Researcher: The binder covers a stretch of strands and a neighbouring helix on a plasmid stabilization protein from Micrococcales, a surface that mixes arginines with nonpolar and aromatic side chains.

The target sequence, possibly just one domain, is: MTSQNQLLPVAARASKKLPPEAKRRVQAAVELLAENPRPPEAKKLTGRPEWRVRTGDYRVLYRIQDDVLTVVVIQAGCRRDMYEKYALASITT

The starting design, a helical minibinder of 91 residues, is: MVNLKELKKKEFEENKKILEENTELDSMPQYLELIYDLMDDYYDKVMLAMIEEGEEFTPEIEKEFDKDAFELMGRLIQVAKEILKKKEEQQ

Co-folded model of the target and the binder:
């Protein structure tokens, strides 16, 4: 029995300005999620129903309801580097 | 309308419990890796909340969020320092 997943893009800000190579990567990730919504690399967000997978500097946030994926894409890759720099400065001072 | 201050308050309380419950961690580098993951989750949760309310993540809101995020991370680092201090005192 093959489940059918329906994808609804919602993140207008991120999806509006994606470079072509990032757009292809995000689309490939979403297509894989349509076939396997809970891959090993996916993380469940604590306290929320959504799951997350990462692809490059982008995060695909999605909710699974009755074989339908609701998908939001955000760009957040550089935030971890920013936090690491802040944490190091806070410890060494 | 999304209340960034309320989300920050709730996130701190939730993350403090997570840090306290991770009793197997015994060094600041281990705690920092967990804190970085929690900060990633925080951003994603705020973005989802704003999308649910139909609010735009404007540059003005992003600036406020970044200020709150750095403050939150500093508080979590202090929690980790206190946990490590208590473990050393109990040895």
């Amino acid at each position: 029995m093959t489940s059918q997943n329906q994808l609804l893009p919602v993140a207008a800000r991120a999806s509006k300005k994606l470079p072509p190579e990032a757009k292809r990567r995000v689309q490939a990730a979403v297509e894989l999620l349509a076939e396997n919504p809970r891959p090993p690399e996916a993380k469940k967000l604590t306290g929320r129903p959504e799951w997350r997978v990462r692809t490059g500097d982008y995060r695909v946030l999605y909710r699974i309801q009755d074989d339908v994926l609701t998908v939001v894409v955000i760009q957040a890759g550089c935030r971890r580097d920013m936090y690491e720099k802040y944490a190091l400065a806070s410890i060494t001072t | 309308m999304v209340n960034l201050k309320e989300l920050k308050k709730k996130e701190f309380e939730e993350n403090k419990k997570i840090l306290e419950e991770n009793t197997e961690l015994d060094s600041m580098p281990q705690y920092l890796e967990l804190i970085y993951d929690l900060m990633d989750d925080y951003y994603d949760k705020v973005m989802l909340a704003m999308i649910e309310e139909g609010e735009e993540f404007t540059p003005e809101i992003e600036k406020e969020f970044d200020k709150d995020a750095f403050e939150l991370m500093g508080r979590l680092i202090q929690v980790a320092k206190e946990i490590l201090k208590k473990k050393e005192e109990q040895q």

Modeller: Its second helix runs across those strands and onto the target helix, which its third helix also meets. Every structure and outcome here is a model's prediction, not a laboratory measurement. Each mutant is compared with the baseline, the best design so far.

Researcher: Which direction does predicted binding move with Leu48Glu?

Modeller: Sharply downward. Leu48, in the binder's second helix, rests against the target's Arg48, Glu50 and Leu61, whereas the mutant has no reliable placement. Glutamate probably suffers from losing nonpolar contact and bringing a negative charge near Glu50.

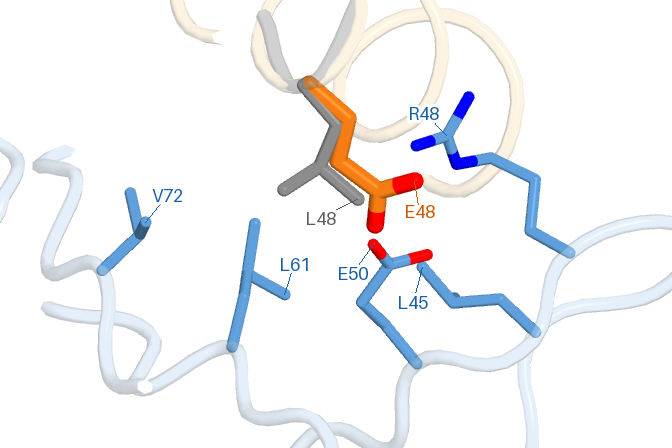
Leu48Glu overlaid on the baseline pose, with the old side chain gray, the new one orange, and target residues including Arg48, Glu50 and Leu61 blue. Throughout, dashed lines are the polar contacts of just the one model drawn; the discussion ignores those that don't recur across predictions.

Researcher: True or false: Asp44Leu is expected to outperform the baseline.

Modeller: True, and it becomes the baseline. Asp44, in the second helix, forms salt bridges with the target's Arg52 and Arg59 and touches Leu61 and Ile74. Leucine instead lies against both arginines, Leu61 and Gln75, while the binder's Tyr43 gains a hydrogen bond to Gln75. Arginine has a hydrocarbon stem, so nonpolar packing may be worth more here than charge pairing.

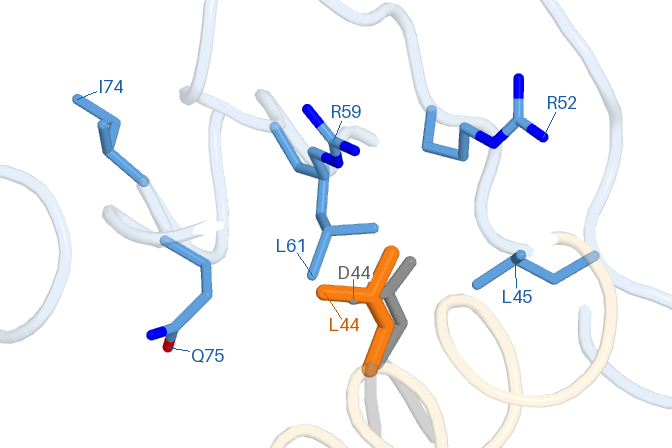
Asp44Leu with the target's Arg52, Arg59, Leu61, Ile74 and Gln75.

Researcher: Is Asp41Tyr predicted to bind less well than the baseline?

Modeller: Yes, much less well. Asp41, a turn earlier in that helix, pairs with the target's Lys43 and Arg52 and touches its Leu45. With tyrosine, the model cannot settle on a complex. The lost negative charge is a plausible cause, though bulk could contribute.

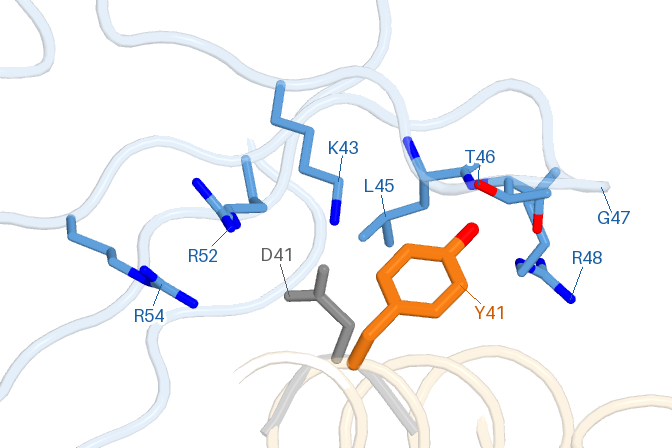
Asp41Tyr overlaid on the baseline pose, near the target's Lys43, Leu45 and Arg52.

Researcher: Would modelled binding be better or worse after Lys10Glu?

Modeller: Neither, it should be similar, so lysine stays. Lys10, in the binder's first helix, only grazes the target's Gly47, and glutamate makes no lasting contact. The position seems too peripheral for a charge reversal to matter.

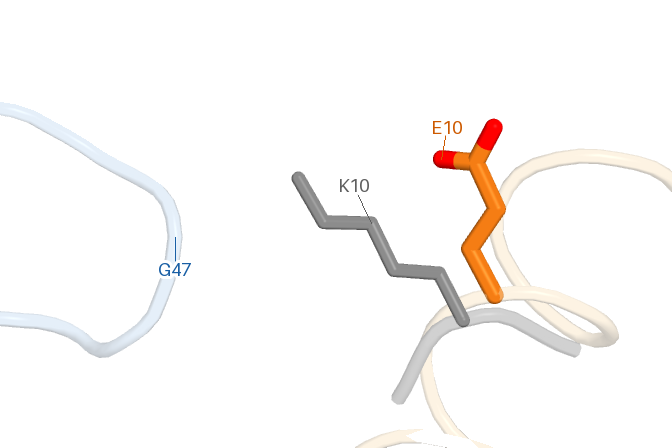
Lys10Glu with the target's Gly47.

Researcher: Where does Glu52Leu take predicted binding?

Modeller: Nowhere; it stays flat, and the baseline stands. Glu52, late in the second helix, forms salt bridges with the target's Arg48 and Arg63 but sits near the like-charged Glu50. Leucine just brushes those residues and Val72. Losing attraction and repulsion together may roughly cancel out.

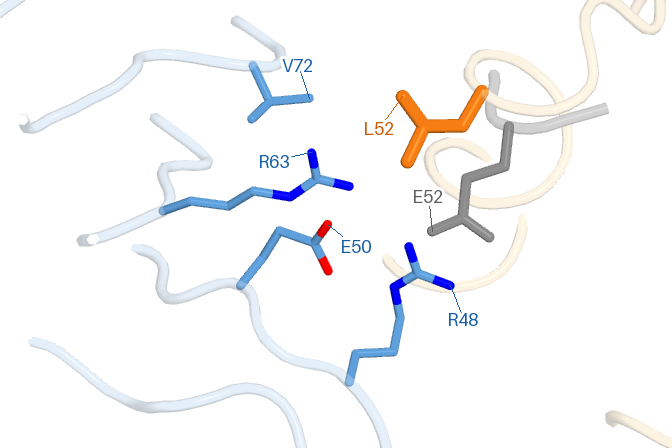
Glu52Leu with the target's Arg48, Glu50, Arg63 and Val72.

Researcher: True or false: Phe70Leu would beat the baseline in predicted binding.

Modeller: True, so it joins Leu44 in the baseline. In the third helix, either side chain lies against the target's Met82 and Tyr86. Elsewhere, the binder's Tyr43, Leu44 and Met47 gain contact with the target's Ile74, while Tyr43 and Leu44 leave Gln75. The smaller side chain may let the binder settle onto that nonpolar spot.

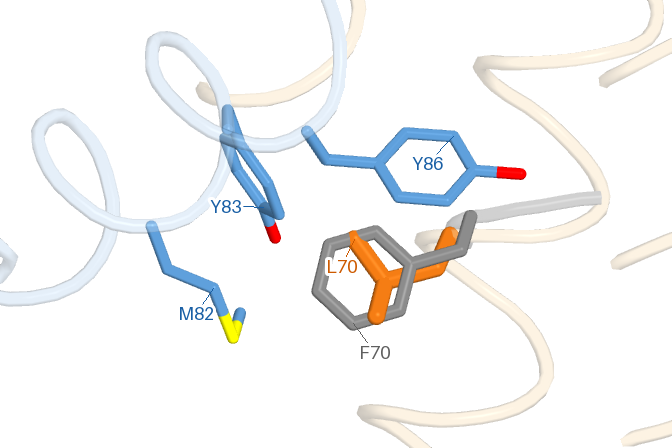
Phe70Leu with the target's Met82, Tyr83 and Tyr86.

Researcher: Is Asp41Val expected to bind more weakly than the baseline?

Modeller: Yes, far more weakly. The aspartate here pairs with the target's Arg52 and touches its Leu45, while valine leaves no trustworthy binding arrangement. Since both a large and a small uncharged replacement do badly, the missing carboxylate is a likelier explanation than bulk.

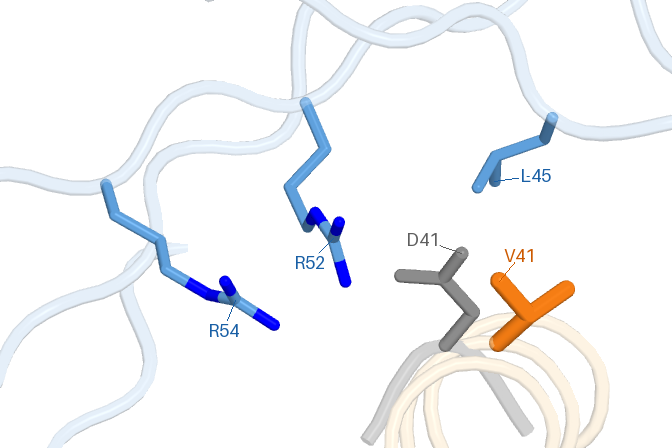
Asp41Val with the target's Leu45, Arg52 and Arg54.

Researcher: Does the model have the binder doing better or worse after Gly74Asp?

Modeller: About the same, and glycine is kept. The binder's Gly74, in the third helix, hardly reaches the target's Tyr86. Aspartate rests against that ring and hydrogen-bonds to Tyr86 and Ser90. Those bonds may merely replace ones made with water, so added contacts need not bring a gain.

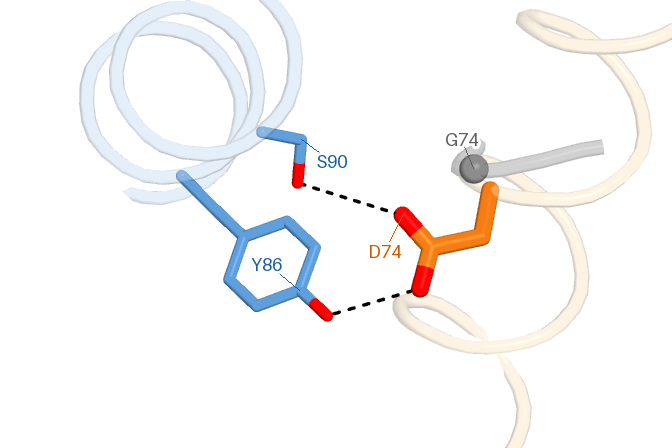
Gly74Asp with the target's Tyr86 and Ser90.

Researcher: Which way does computed binding go with Lys81Gln?

Modeller: It stays level, so the baseline is unchanged. At this position, late in the third helix, neither lysine nor glutamine keeps a steady hold on the target. Exchanging long polar side chains there presumably changes little.

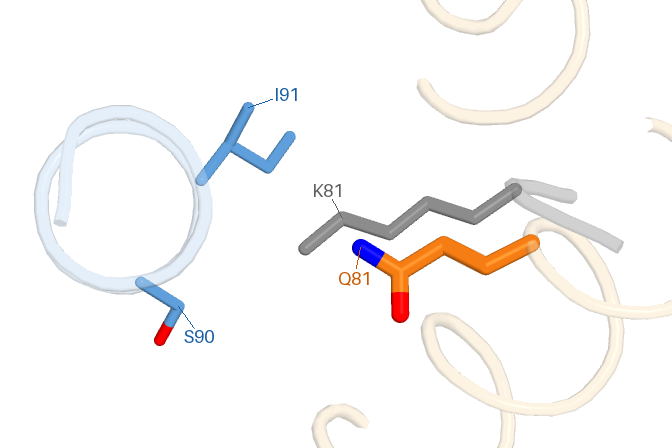
Lys81Gln with the target's Ser90 and Ile91.

Researcher: True or false: Glu52Tyr should outperform the baseline in the predictions.

Modeller: False, it underperforms and is dropped. The glutamate's salt bridge to the target's Arg48 gives way to a ring that lies against Arg48 and Glu50 and hydrogen-bonds to Glu50. The binder's Asp37 gains salt bridges, but its Tyr43, Leu44 and Met47 all lose the target's Ile74. Leucine is tolerated at this position, so that disturbed packing seems a better explanation than the lost charge.

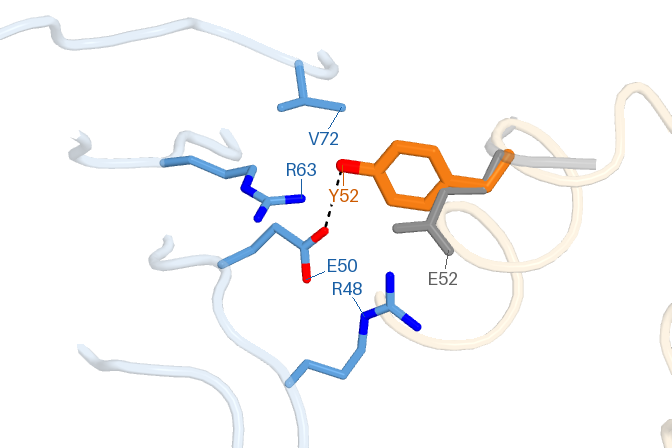
Glu52Tyr with the target's Arg48, Glu50, Arg63 and Val72.

Researcher: Is Lys81Met predicted to bind less well than the baseline?

Modeller: No, about as well, and lysine remains. Methionine skims the target's Ile91, where lysine has no persistent contact. As with glutamine, this position appears to engage the target too lightly to matter much.

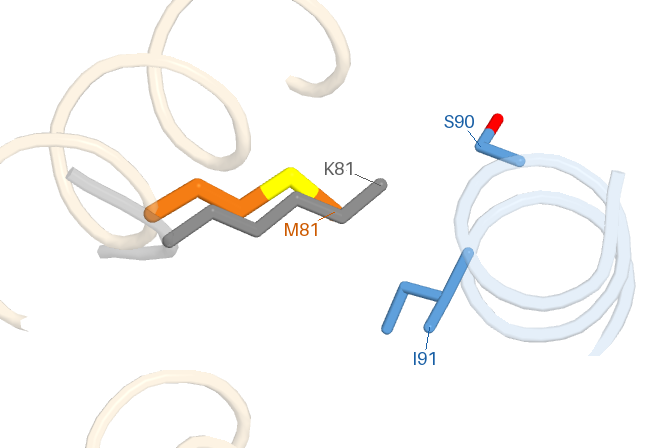
Lys81Met with the target's Ser90 and Ile91.

Researcher: Would predicted binding be better or worse after Met39Lys?

Modeller: Far worse. Met39, in the second helix, sits against the target's Tyr83, and with lysine no dependable complex emerges. Putting a positive charge into that nonpolar contact, on an arginine-rich surface, is probably costly.

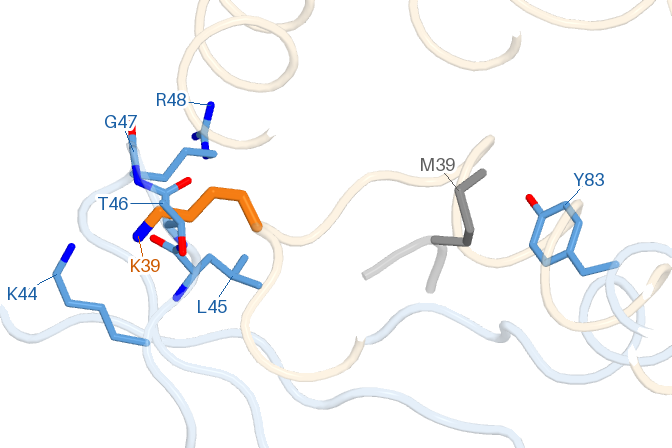
Met39Lys overlaid on the baseline pose, with target residues including Tyr83.

Researcher: In which direction does Ile51Asp move modelled binding?

Modeller: Steeply downward. Ile51, late in the second helix, lightly touches the target's Arg13 and Val72, while aspartate only grazes Val10. Farther off, the binder's Asp40 loses its salt bridge to Arg54, Tyr43 trades Ile74 for Gln75, and Leu44 leaves Arg52. The faint local contacts don't explain so large a drop; aspartate, a poor helix former, may unsettle the helix.

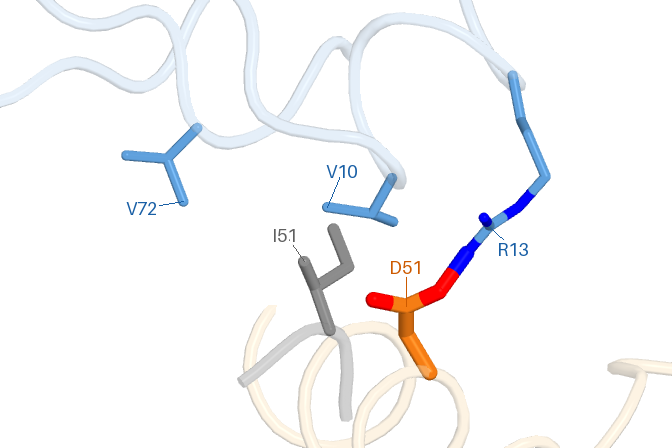
Ile51Asp with the target's Val10, Arg13 and Val72.

Researcher: True or false: Met73Leu is expected to bind better than the baseline.

Modeller: True, and it is carried forward. Met73, in the third helix, rests on the target's Tyr83, Tyr86 and Ala87, and leucine keeps just the tyrosines. The contacts alone don't account for the gain. Leucine is less flexible, so it may give up less freedom on fitting against the rings.

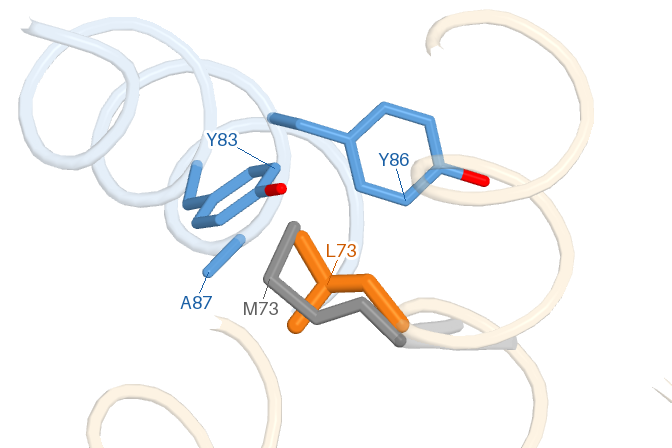
Met73Leu with the target's Tyr83, Tyr86 and Ala87.

Researcher: Does Met39Arg bind less well than the baseline in the model?

Modeller: Yes, by a wide margin. Arginine lies against the target's Cys78 instead of Tyr83, and the binder shifts. Its Glu33 loses a salt bridge to Arg80, its Tyr36 leaves Glu84, and its Met28 leaves Ile91. Together with the lysine mutant, this suggests a positive charge cannot replace methionine's nonpolar fit.

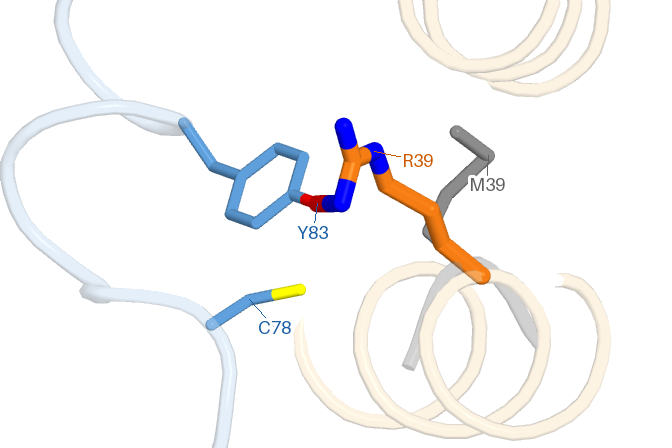
Met39Arg with the target's Cys78 and Tyr83.

Researcher: Is binding expected to be better or worse after Ala69Asp?

Modeller: Much worse. Ala69, in the third helix, sits against the target's Tyr83, and the mutant has no convincing placement. Aspartate is larger and charged, so it probably crowds the ring and is costly to bury.

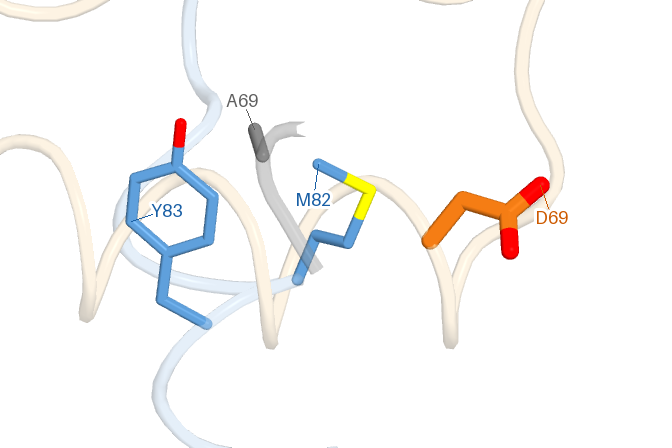
Ala69Asp overlaid on the baseline pose, with the target's Met82 and Tyr83.

Researcher: Which design comes out best overall?

Modeller: The one carrying Asp44Leu, Phe70Leu and Met73Leu. Its predicted binding is far better than the starting design's, and its interface is modelled with confidence.

Its sequence is: MVNLKELKKKEFEENKKILEENTELDSMPQYLELIYDLMDDYYLKVMLAMIEEGEEFTPEIEKEFDKDALELLGRLIQVAKEILKKKEEQQ

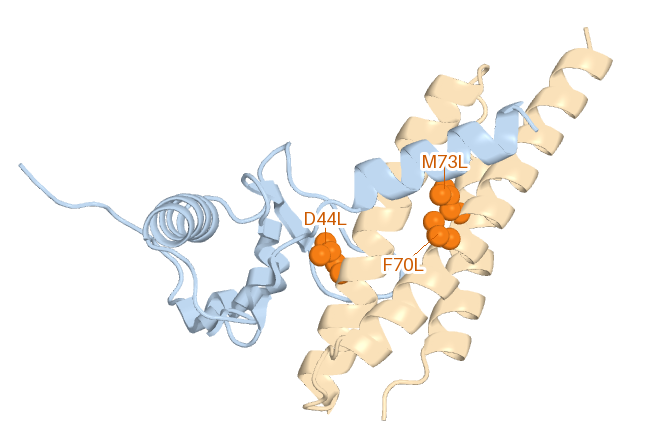
The whole final complex, with the target pale blue, the binder pale orange, and side chains that differ from the start as orange spheres.

Researcher: So what does this target want from a binder?

Modeller: The predictions favor nonpolar packing in two places. Over the strands, the binder's Leu44 and Leu48 cover the target's Leu61 and nearby arginines, while Tyr43, Leu44, Met47 and Ile51 gather on its Ile74. On the target helix, the binder's Met39, Ala69, Leu70 and Leu73 surround Tyr83, and those leucines also reach Tyr86. Leucine is preferred to aspartate at binder position 44, phenylalanine at 70 and methionine at 73.

They also favor an acidic residue at binder position 41, facing the target's Lys43 and Arg52. The binder's Glu33, Asp37, Asp40, Glu62 and Asp66 pair with arginines too, though no mutant tests them. Binder positions 10, 74 and 81 tolerate the replacements tried, and 52 accepts leucine.

The changes to avoid, going by the predictions, are a positive charge at binder position 39, a negative charge at 48, 51 or 69, tyrosine at 52, and loss of the carboxylate at 41. Although the target is rich in arginine, the model favors acids only at particular sites, with nonpolar side chains filling the space between them.